# Fitting an antibody to a DUF2442 domain-containing protein

The surface this antibody covers on its target, a DUF2442 domain-containing protein from Hyphomicrobiales, has three parts: a turn rich in aspartates, a strand flanked by hydrophobic side chains, and an arginine-bearing helix that runs into a short loop.

Target: MTEGLRIASADVVRHGVLQVRWADGTSGLVDLKGIIARGGVFAFLSRETAFAKVSVSADGRGVQWTDPDGDIISIASDALAARLNVVTDLAA

Starting antibody Fv: VH: EVQLVQSGAEVKKPGDSLKISCKGSGYTFTDYKIGWVRQKPGKGLEWMGIISPRTSTPRYSPSSLGQVSISVDKSISTAYLQWSSLKASDTAMYYCARLPIGRFGGISYYYFDYWGQGTLVTVSS VL: QSVLTQPPSVSAAPGQKVTISCSGSNSNFGYAVVSWYQQLPETAPKLLIYENNKRPSGIPDRFSGSKSGTSATLGITGLQTGDEADYYCGTEDNIDIGYVFGTGTKVTVL

Modelled complex:
């Protein structure tokens, strides 16, 4: 539904894992190691230095990397939210 | 309309060199990677490699590495597959195909959307 | 390199339904995004299904795709003689920037 699930920040915790914080205050760890292991567009992120260059898109709707060919490779905010690995307190 | 038009069929002998071509039209050539796919007689599809026209940088499957060269001339929107010394086992249909980056569930992935008509290469003594 | 296993052939009468399975040998198949390619006799392959279950423009809705964690399935309902072709699943390989096709399935219309 909402295009407004905006990411406020995304920080690398370790190779393949981001700490993601959303504008609504939701936050947690997102484990991307399975997606990286899938290969294909994400294969270059098997290098830790490439993974470390993650950025939040200008509209906050995803995280992205630039691959060696200059292509933008991305994971949308909703996809990150669906993969939260931290049980959050429901009493927000 | 997006089109990939390949060079014509080739009949060669073992040891011959060969360069086959794939010309793209109907889109901005440098925006999409091009992949090469081999189909040996009576067999399935086998991915050989890809090239980015933007960087002219090829990448190869393990079975193709050191066996063929993939290149591009972006001034004429054309990708190439080239052998320095053909073997009888290189007899196959060769397809080029465009490799966009799509999204599923908000996550990027590769697939092939448009295919060339194929170039049959026959290598026999 | 990964292997995607398909049955070698399936057949049915016109109007019937066939299904084609595509099974990955890799424990990461749950993350795979599957496309299907149709290769009519003496022609190049064409994209039939992408995003596991979506049809490009011009592909009729009697072609359908689905995916579970262990396999993907192409379904063809209302089988027509023009559907007689080889069908390949495909997905990104788990090594580098690679791609893998299934072993291929010949559909025969009886």
């Amino acid at each position: 539904m909402t295009e407004g699930l905006r990411i406020a920040s995304a920080d690398v915790v370790r190779h393949g894992v981001l700490q993601v914080r959303w504008a609504d205050g939701t936050s947690g760890l997102v484990d991307l190691k399975g997606i990286i292991a899938r290969g294909g567009v994400f294969a270059f992120l098997s290098r830790e230095t490439a993974f470390a260059k993650v950025s939040v898109s200008a509209d906050g709707r995803g995280v992205q990397w630039t691959d060696p060919d200059g292509d933008i490779i991305s994971i949308a905010s909703d996809a990150l939210a669906a993969r939260l690995n931290v049980v959050t307190d429901l009493a927000a | 309309e997006v089109q990939l038009v390949q060079s014509g069929a080739e009949v060669k002998k073992p040891g011959d060199s060969l360069k086959i071509s794939c010309k793209g039209s109907g889109y901005t050539f440098t925006d999409y990677k091009i992949g090469w796919v081999r189909q040996k007689p009576g067999k399935g599809l086998e991915w050989m490699g890809i090239i980015s026209p933007r960087t002219s940088t090829p990448r190869y499957s393990p079975s193709s590495l050191g066996q063929v060269s993939i290149s591009v001339d972006k001034s004429i929107s054309t990708a190439y597959l080239q052998w320095s010394s053909l073997k009888a086992s290189d007899t196959a249909m060769y397809y080029c195909a465009r490799l966009p980056i799509g999204r599923f569930g908000g996550i990027s992935y590769y697939y092939f959307d448009y295919w060339g008509q194929g170039t049959l290469v026959t290598v026999s003594s | 390199q990964s292997v995607l296993t398909q049955p070698p052939s399936v057949s049915a009468a016109p109007g019937q339904k066939v299904t084609i399975s595509c099974s990955g040998s890799n424990s990461n198949f749950g993350y795979a995004v599957v496309s299907w390619y149709q290769q009519l006799p003496e022609t190049a392959p064409k994209l039939l299904i992408y995003e596991n279950n979506k049809r490009p423009s011009g592909i009729p809705d009697r072609f359908s795709g689905s995916k579970s964690g262990t396999s993907a399935t192409l379904g063809i309902t209302g089988l027509q003689t023009g559907d007689e072709a080889d069908y390949y699943c495909g997905t990104e390989d788990n090594i580098d920037i690679g791609y893998v096709f299934g072993t291929g399935t010949k559909v025969t219309v009886l």

All structures and effects on binding here come from computational prediction, not laboratory tests. Numbering is sequential along each chain. Antibody residues are marked heavy or light, and unmarked residues are the target's. Each mutant is made from the running best, initially the starting antibody.

## The acidic turn

Problem: In CDR-H1, heavy Lys33 forms salt bridges with Asp67, Asp69 and Asp71, while heavy Ser52 in CDR-H2 rests against Asp69. Would heavy lysine 33 to arginine with heavy serine 52 to tryptophan make a stronger or weaker binder?

Solution: Far weaker, by prediction, with no reliable placement on the target. Arginine keeps the charge, so added bulk is the likelier cause.

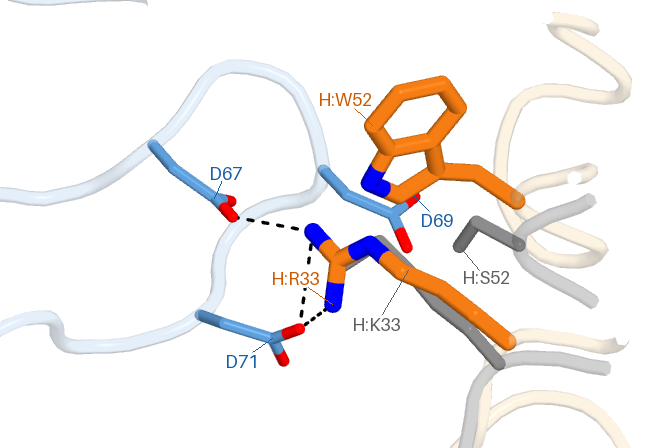
Heavy lysine 33 to arginine and serine 52 to tryptophan, old side chains gray and new ones orange, with the target's Asp67, Asp69 and Asp71 in blue. The close-ups each come from a single predicted structure, whose polar contacts are dashed; the discussion ignores those that don't recur across predictions.

## Around Arg38

Problem: Heavy Tyr109 in CDR-H3 grazes Arg38 and Val41, and light Ala32 in CDR-L1 grazes Arg38. Which binds more strongly, the running best or heavy tyrosine 109 to tryptophan with light alanine 32 to glutamate?

Solution: The running best is predicted to. Glutamate might seem to suit Arg38, but no dependable structure emerges to explain the loss.

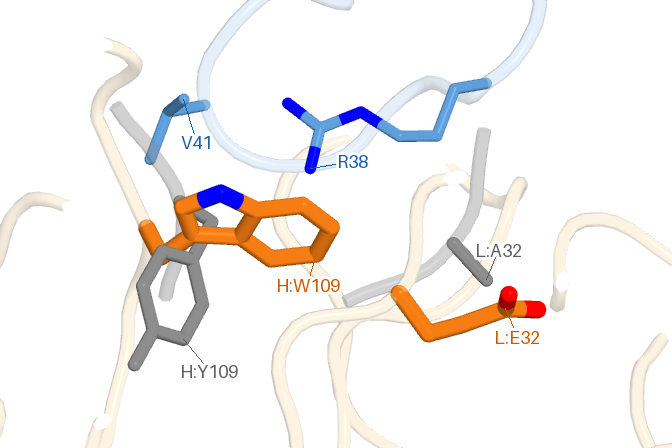
Heavy tyrosine 109 to tryptophan and light alanine 32 to glutamate, near Arg38 and Val41.

Problem: Heavy Arg103 hydrogen-bonds to Ser74. Light Glu92 in CDR-L3 pairs with Arg38, touches Gly40 and bonds to Val41's backbone, while light Ala32 skims Arg38. Is a mutant combining heavy arginine 103 to threonine, light alanine 32 to phenylalanine and light glutamate 92 to aspartate stronger?

Solution: No, it is modelled as weaker. Light Phe32 lies against Arg38, but the Ser74 bond disappears, light Asp92 keeps only Gly40, and CDR-H3 loses further contacts. Aspartate is probably too short for the salt bridge.

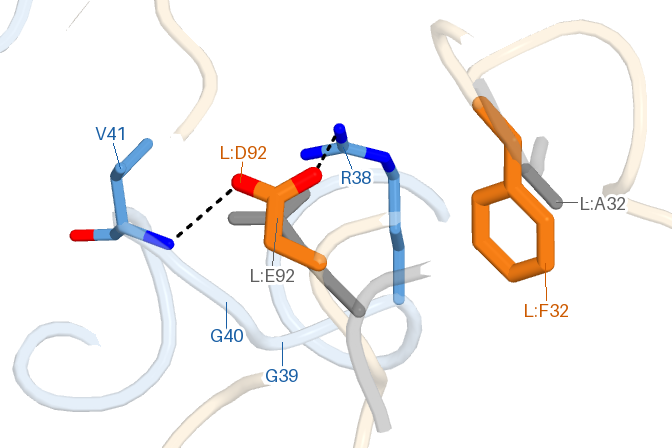
Light glutamate 92 to aspartate and alanine 32 to phenylalanine, beside Arg38 through Val41.

## The strand and its surroundings

Problem: In CDR-H3, heavy Gly106 bonds backbone to backbone with Ala76, and heavy Ser108 bonds to Arg38 and Ser74 while nestling against Phe42 and Ile73. Light Asn94 brushes Ala37 through Gly39. Should heavy glycine 106 to serine, heavy serine 108 to tyrosine and light asparagine 94 to threonine enter affinity maturation?

Solution: No; predicted binding falls sharply, and the pose is uncertain. Such close backbone pairing may require small residues.

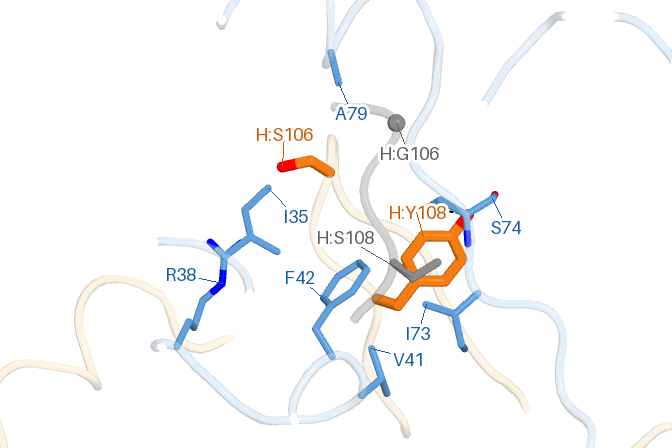
Heavy serine 108 to tyrosine and glycine 106 to serine, with Phe42, Ile73 and Ser74.

Problem: Heavy Gly105 just reaches Ala79, heavy Tyr109 skims Arg38 and Val41, and light Asn28 brushes Ala37. Would ordering heavy glycine 105 to isoleucine, heavy tyrosine 109 to aspartate and light asparagine 28 to tyrosine give us a better binder?

Solution: No, we expect a much worse one, with no settled pose. The faint original contacts do not explain why.

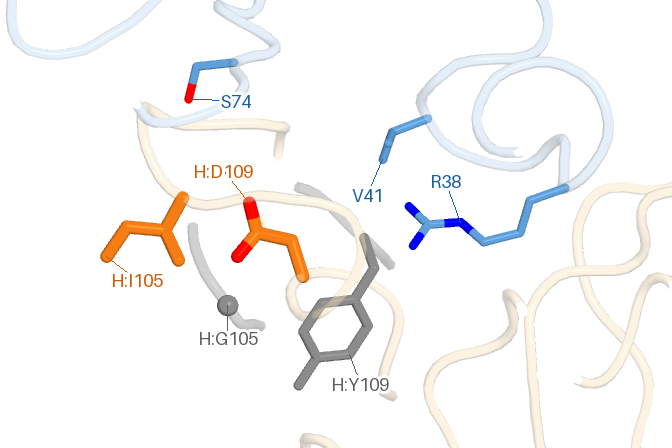
Heavy glycine 105 to isoleucine and tyrosine 109 to aspartate, overlaid on the earlier pose near Arg38, Val41 and Ser74.

## The turn and the hydrophobic patch

Problem: In CDR-H2, heavy Arg54 pairs with Asp71 and bonds to Asp69's backbone. Heavy Ser52 touches Asp69, as heavy Thr57 does faintly. Would heavy serine 52 to leucine, arginine 54 to phenylalanine and threonine 57 to phenylalanine strengthen or weaken binding?

Solution: They greatly weaken computed binding, leaving the placement unclear. Hydrophobic groups are presumably poor partners for carboxylates, which need water or polar contacts.

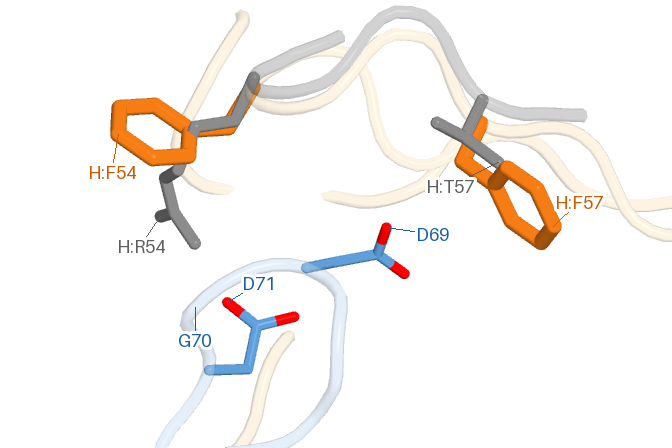
Heavy arginine 54 and threonine 57, each to phenylalanine, overlaid on the earlier pose beside Asp69 through Asp71.

Problem: Heavy Gly106 pairs with Ala76, heavy Ile107 sits among Ile35, Phe42, Ile75 and Ala79, and light Gly98 in CDR-L3 grazes Gly40. How does heavy glycine 106 to alanine, with heavy isoleucine 107 to valine and light glycine 98 to arginine, rank against the running best?

Solution: Far below it in predicted binding, and without a trustworthy pose. Valine may underfill the patch, or either glycine replacement may crowd its loop.

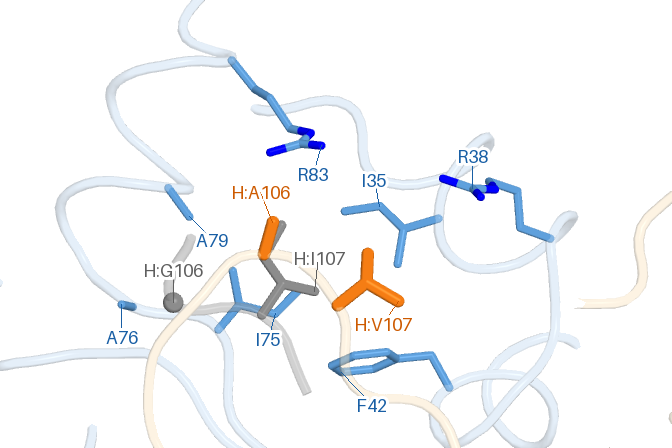
Heavy isoleucine 107 to valine and glycine 106 to alanine, among Ile35, Phe42, Ile75 and Ala76.

Problem: Heavy Ser52 lies against Asp69, and light Gly98 skims Gly40. Does heavy serine 52 to aspartate with light glycine 98 to serine bind more strongly?

Solution: No, far more weakly in the model, which cannot place it reliably. A new carboxylate plausibly repels the acidic turn.

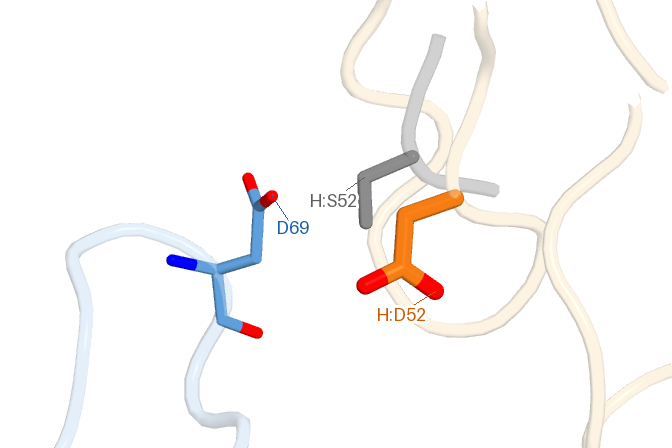
Heavy serine 52 to aspartate, beside Asp69.

## The loop at Gly40 and Val41

Problem: Heavy Tyr110 in CDR-H3 covers Gly40 and Val41, and light Val33 brushes Arg38. Should we adopt heavy tyrosine 110 to isoleucine with light valine 33 to tyrosine?

Solution: No; they reduce predicted binding and leave the pose unresolved. A flat ring may cover this loop better than a branched side chain.

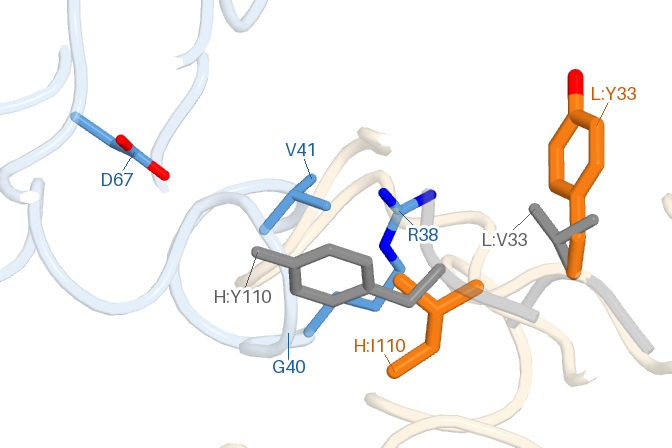
Heavy tyrosine 110 to isoleucine and light valine 33 to tyrosine, overlaid on the earlier pose near Arg38, Gly40 and Val41.

Problem: Heavy Arg59 forms a salt bridge with Asp69, heavy Gly106 pairs with Ala76, and heavy Tyr110 covers the loop. Would ordering heavy arginine 59 to proline, glycine 106 to serine and tyrosine 110 to arginine improve our binder?

Solution: No, the prediction is much worse, with no convincing complex. Three contact sites change together, so the blame cannot be assigned.

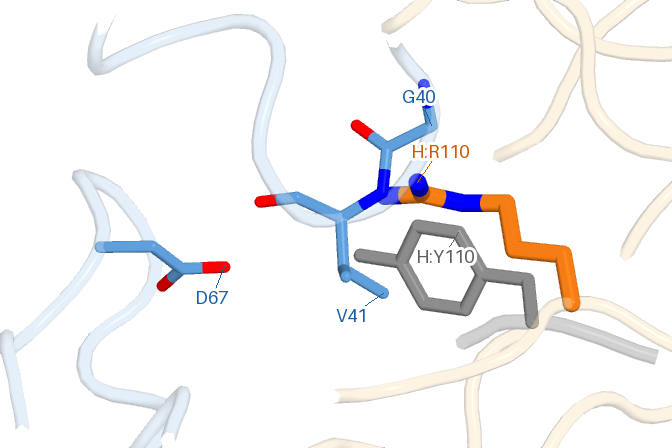
Heavy tyrosine 110 to arginine, overlaid on the earlier pose with Gly40, Val41 and Asp67.

## The helix end

Problem: Light Tyr31 leans on Gly34 and Arg38, light Glu92 holds Arg38, Gly40 and Val41, and heavy Gly106 meets Ala76. After heavy glycine 106 to threonine, light tyrosine 31 to isoleucine and light glutamate 92 to leucine, is binding stronger or weaker?

Solution: Much weaker, as computed, with no clear pose. Leucine cannot form the salt bridge. Every mutant replacing heavy Gly106 also fares badly, suggesting a need for glycine, though none isolates it.

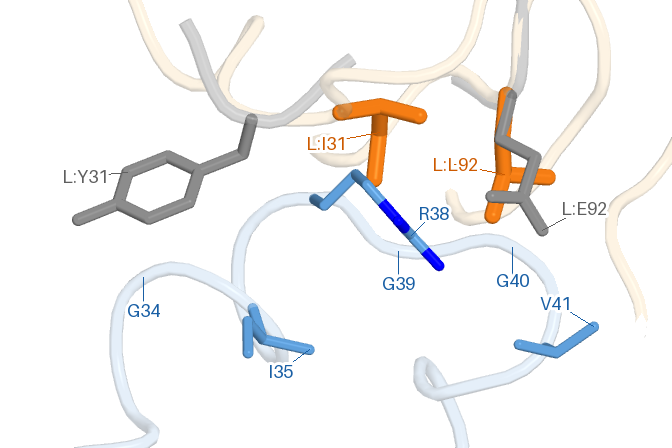
Light glutamate 92 to leucine and tyrosine 31 to isoleucine, overlaid on the earlier pose near Gly34, Arg38 and Val41.

Problem: Light Tyr31 rests on Gly34 and Arg38, and light Gly98 hardly reaches Gly40. Which binds more strongly, the running best or light tyrosine 31 to threonine with light glycine 98 to methionine?

Solution: The mutant is predicted stronger and becomes the running best. Light Thr31 makes a backbone hydrogen bond with Arg38, and light Met98 settles against Gly40. Heavy Arg54 gains Gly70, light Asn28 gains Arg38 and light Ile95 gains Ala43, while light Asp96 loses its Gly40 bond. Flexible methionine may fill a gap, though either mutation could be responsible.

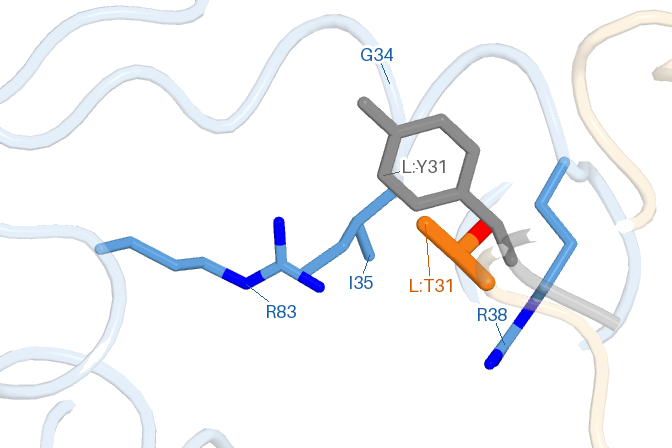
Light tyrosine 31 to threonine, with Gly34, Ile35, Arg38 and Arg83.

Problem: Heavy Arg54 and light Glu92 hold their salt bridges to Asp71 and Arg38 respectively, and light Asn94 now pairs with Arg38's backbone. Is a mutant with heavy arginine 54 to leucine, light glutamate 92 to glutamine and light asparagine 94 to aspartate stronger?

Solution: No, it is modelled as far weaker, its placement doubtful. Removing two salt bridges is the likely cost.

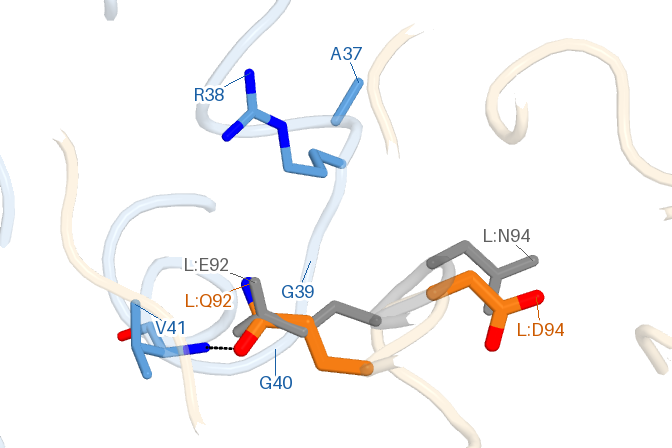
Light glutamate 92 to glutamine and asparagine 94 to aspartate, beside Ala37 through Val41.

Problem: Heavy Pro100 in CDR-H3 has no lasting target contact, heavy Arg103 bonds to Ser74, and light Asn94 to Arg38. Should heavy proline 100 to alanine, heavy arginine 103 to threonine and light asparagine 94 to aspartate go forward?

Solution: Yes; predicted binding rises, and all three join the running best. Yet both bonds vanish, heavy Ala100 gains no steady contact, and light Ile95 leaves Ala43, so contacts do not explain the gain. Two of these mutations appear in earlier losing mutants, which casts suspicion on their companions there, including the replacements of light Glu92.

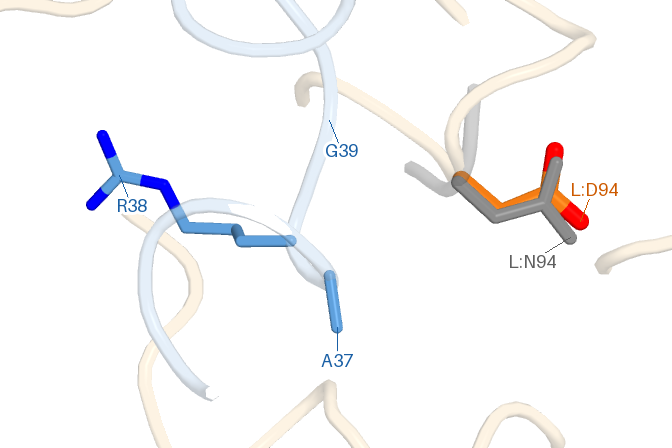
Light asparagine 94 to aspartate, near Ala37, Arg38 and Gly39.

## From strand to helix

Problem: Heavy Ser108 engages Arg38, Phe42, Ile73 and Ser74. Heavy Thr57 brushes Asp69, and heavy Tyr109 skims Arg38 and Val41. Would ordering heavy threonine 57 to serine, serine 108 to lysine and tyrosine 109 to phenylalanine give a better binder?

Solution: No, a far worse one is expected. Heavy Lys108 keeps Arg38 and bonds to Ile72's backbone, but loses Phe42, Ile73 and Ser74. The other two positions keep their faint contacts, so lysine probably fits poorly along the strand.

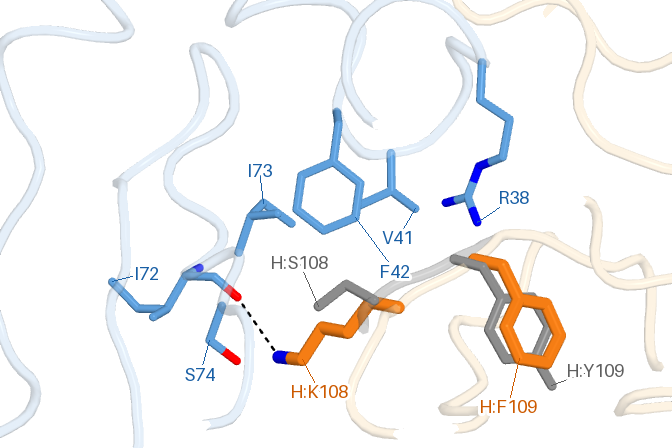
Heavy serine 108 to lysine and tyrosine 109 to phenylalanine, with Arg38, Phe42 and Ile72 through Ser74.

Problem: Light Asn28 now touches and bonds to Ala37, light Asp93 pairs with Gly40's backbone, and light Asp94 grazes Ala37 through Gly39. Would light asparagine 28 to threonine, aspartate 93 to tyrosine and aspartate 94 to threonine make binding stronger or weaker?

Solution: Stronger, by prediction, and all three are kept. Light Thr28 lies against Ala37 and Arg38, light Tyr93 pairs with Arg38's backbone, and light Ile95 gains Ala37, while light Thr94 stays peripheral. Shedding two charges may let CDR-L3 sit more snugly on the helix.

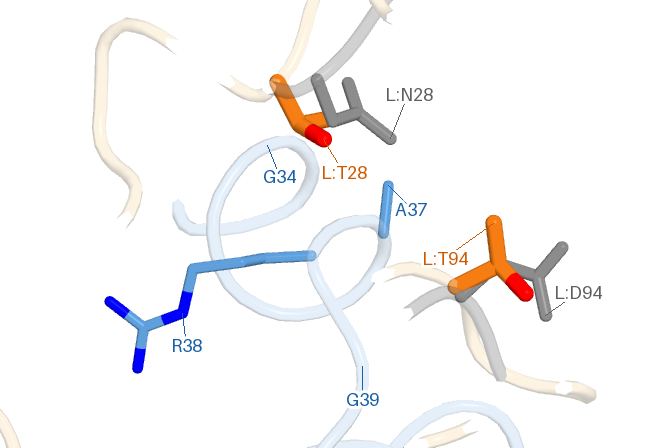
Light asparagine 28 and aspartate 94, each to threonine, near Gly34 and Ala37 through Gly39.

## The whole interface

That mutant is the overall best, with a confidently modelled interface and predicted binding far better than at the start. It carries heavy Ala100 and Thr103, and light Thr28, Thr31, Tyr93, Thr94 and Met98.

Final antibody: VH: EVQLVQSGAEVKKPGDSLKISCKGSGYTFTDYKIGWVRQKPGKGLEWMGIISPRTSTPRYSPSSLGQVSISVDKSISTAYLQWSSLKASDTAMYYCARLAIGTFGGISYYYFDYWGQGTLVTVSS VL: QSVLTQPPSVSAAPGQKVTISCSGSNSTFGTAVVSWYQQLPETAPKLLIYENNKRPSGIPDRFSGSKSGTSATLGITGLQTGDEADYYCGTEYTIDIMYVFGTGTKVTVL

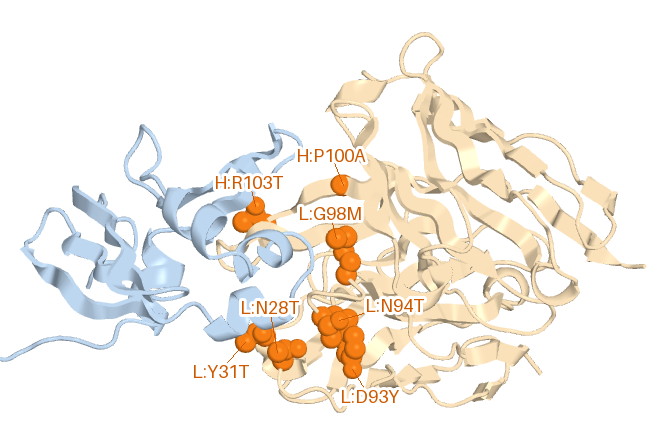
The final complex, target pale blue and antibody pale orange, with side chains that differ from the start as orange spheres.

What does this target want? Mutations always come in groups here, so each preference is an inference. At the acidic turn, the predictions favor positive heavy Lys33, Arg54 and Arg59, beside small, polar heavy Ser52 and Thr55. Along the strand they favor compact heavy Gly106 and Ser108, flanking hydrophobic heavy Ile107. Over the helix and loop they favor aromatic heavy Tyr110 and the charge and reach of light Glu92.

Predicted gains come around that core, mostly with uncharged light-chain residues facing Ala37 through Gly40. The predictions argue against bulk or negative charge at the acidic turn, larger residues at heavy 106 and 108, and shortening or neutralizing light Glu92.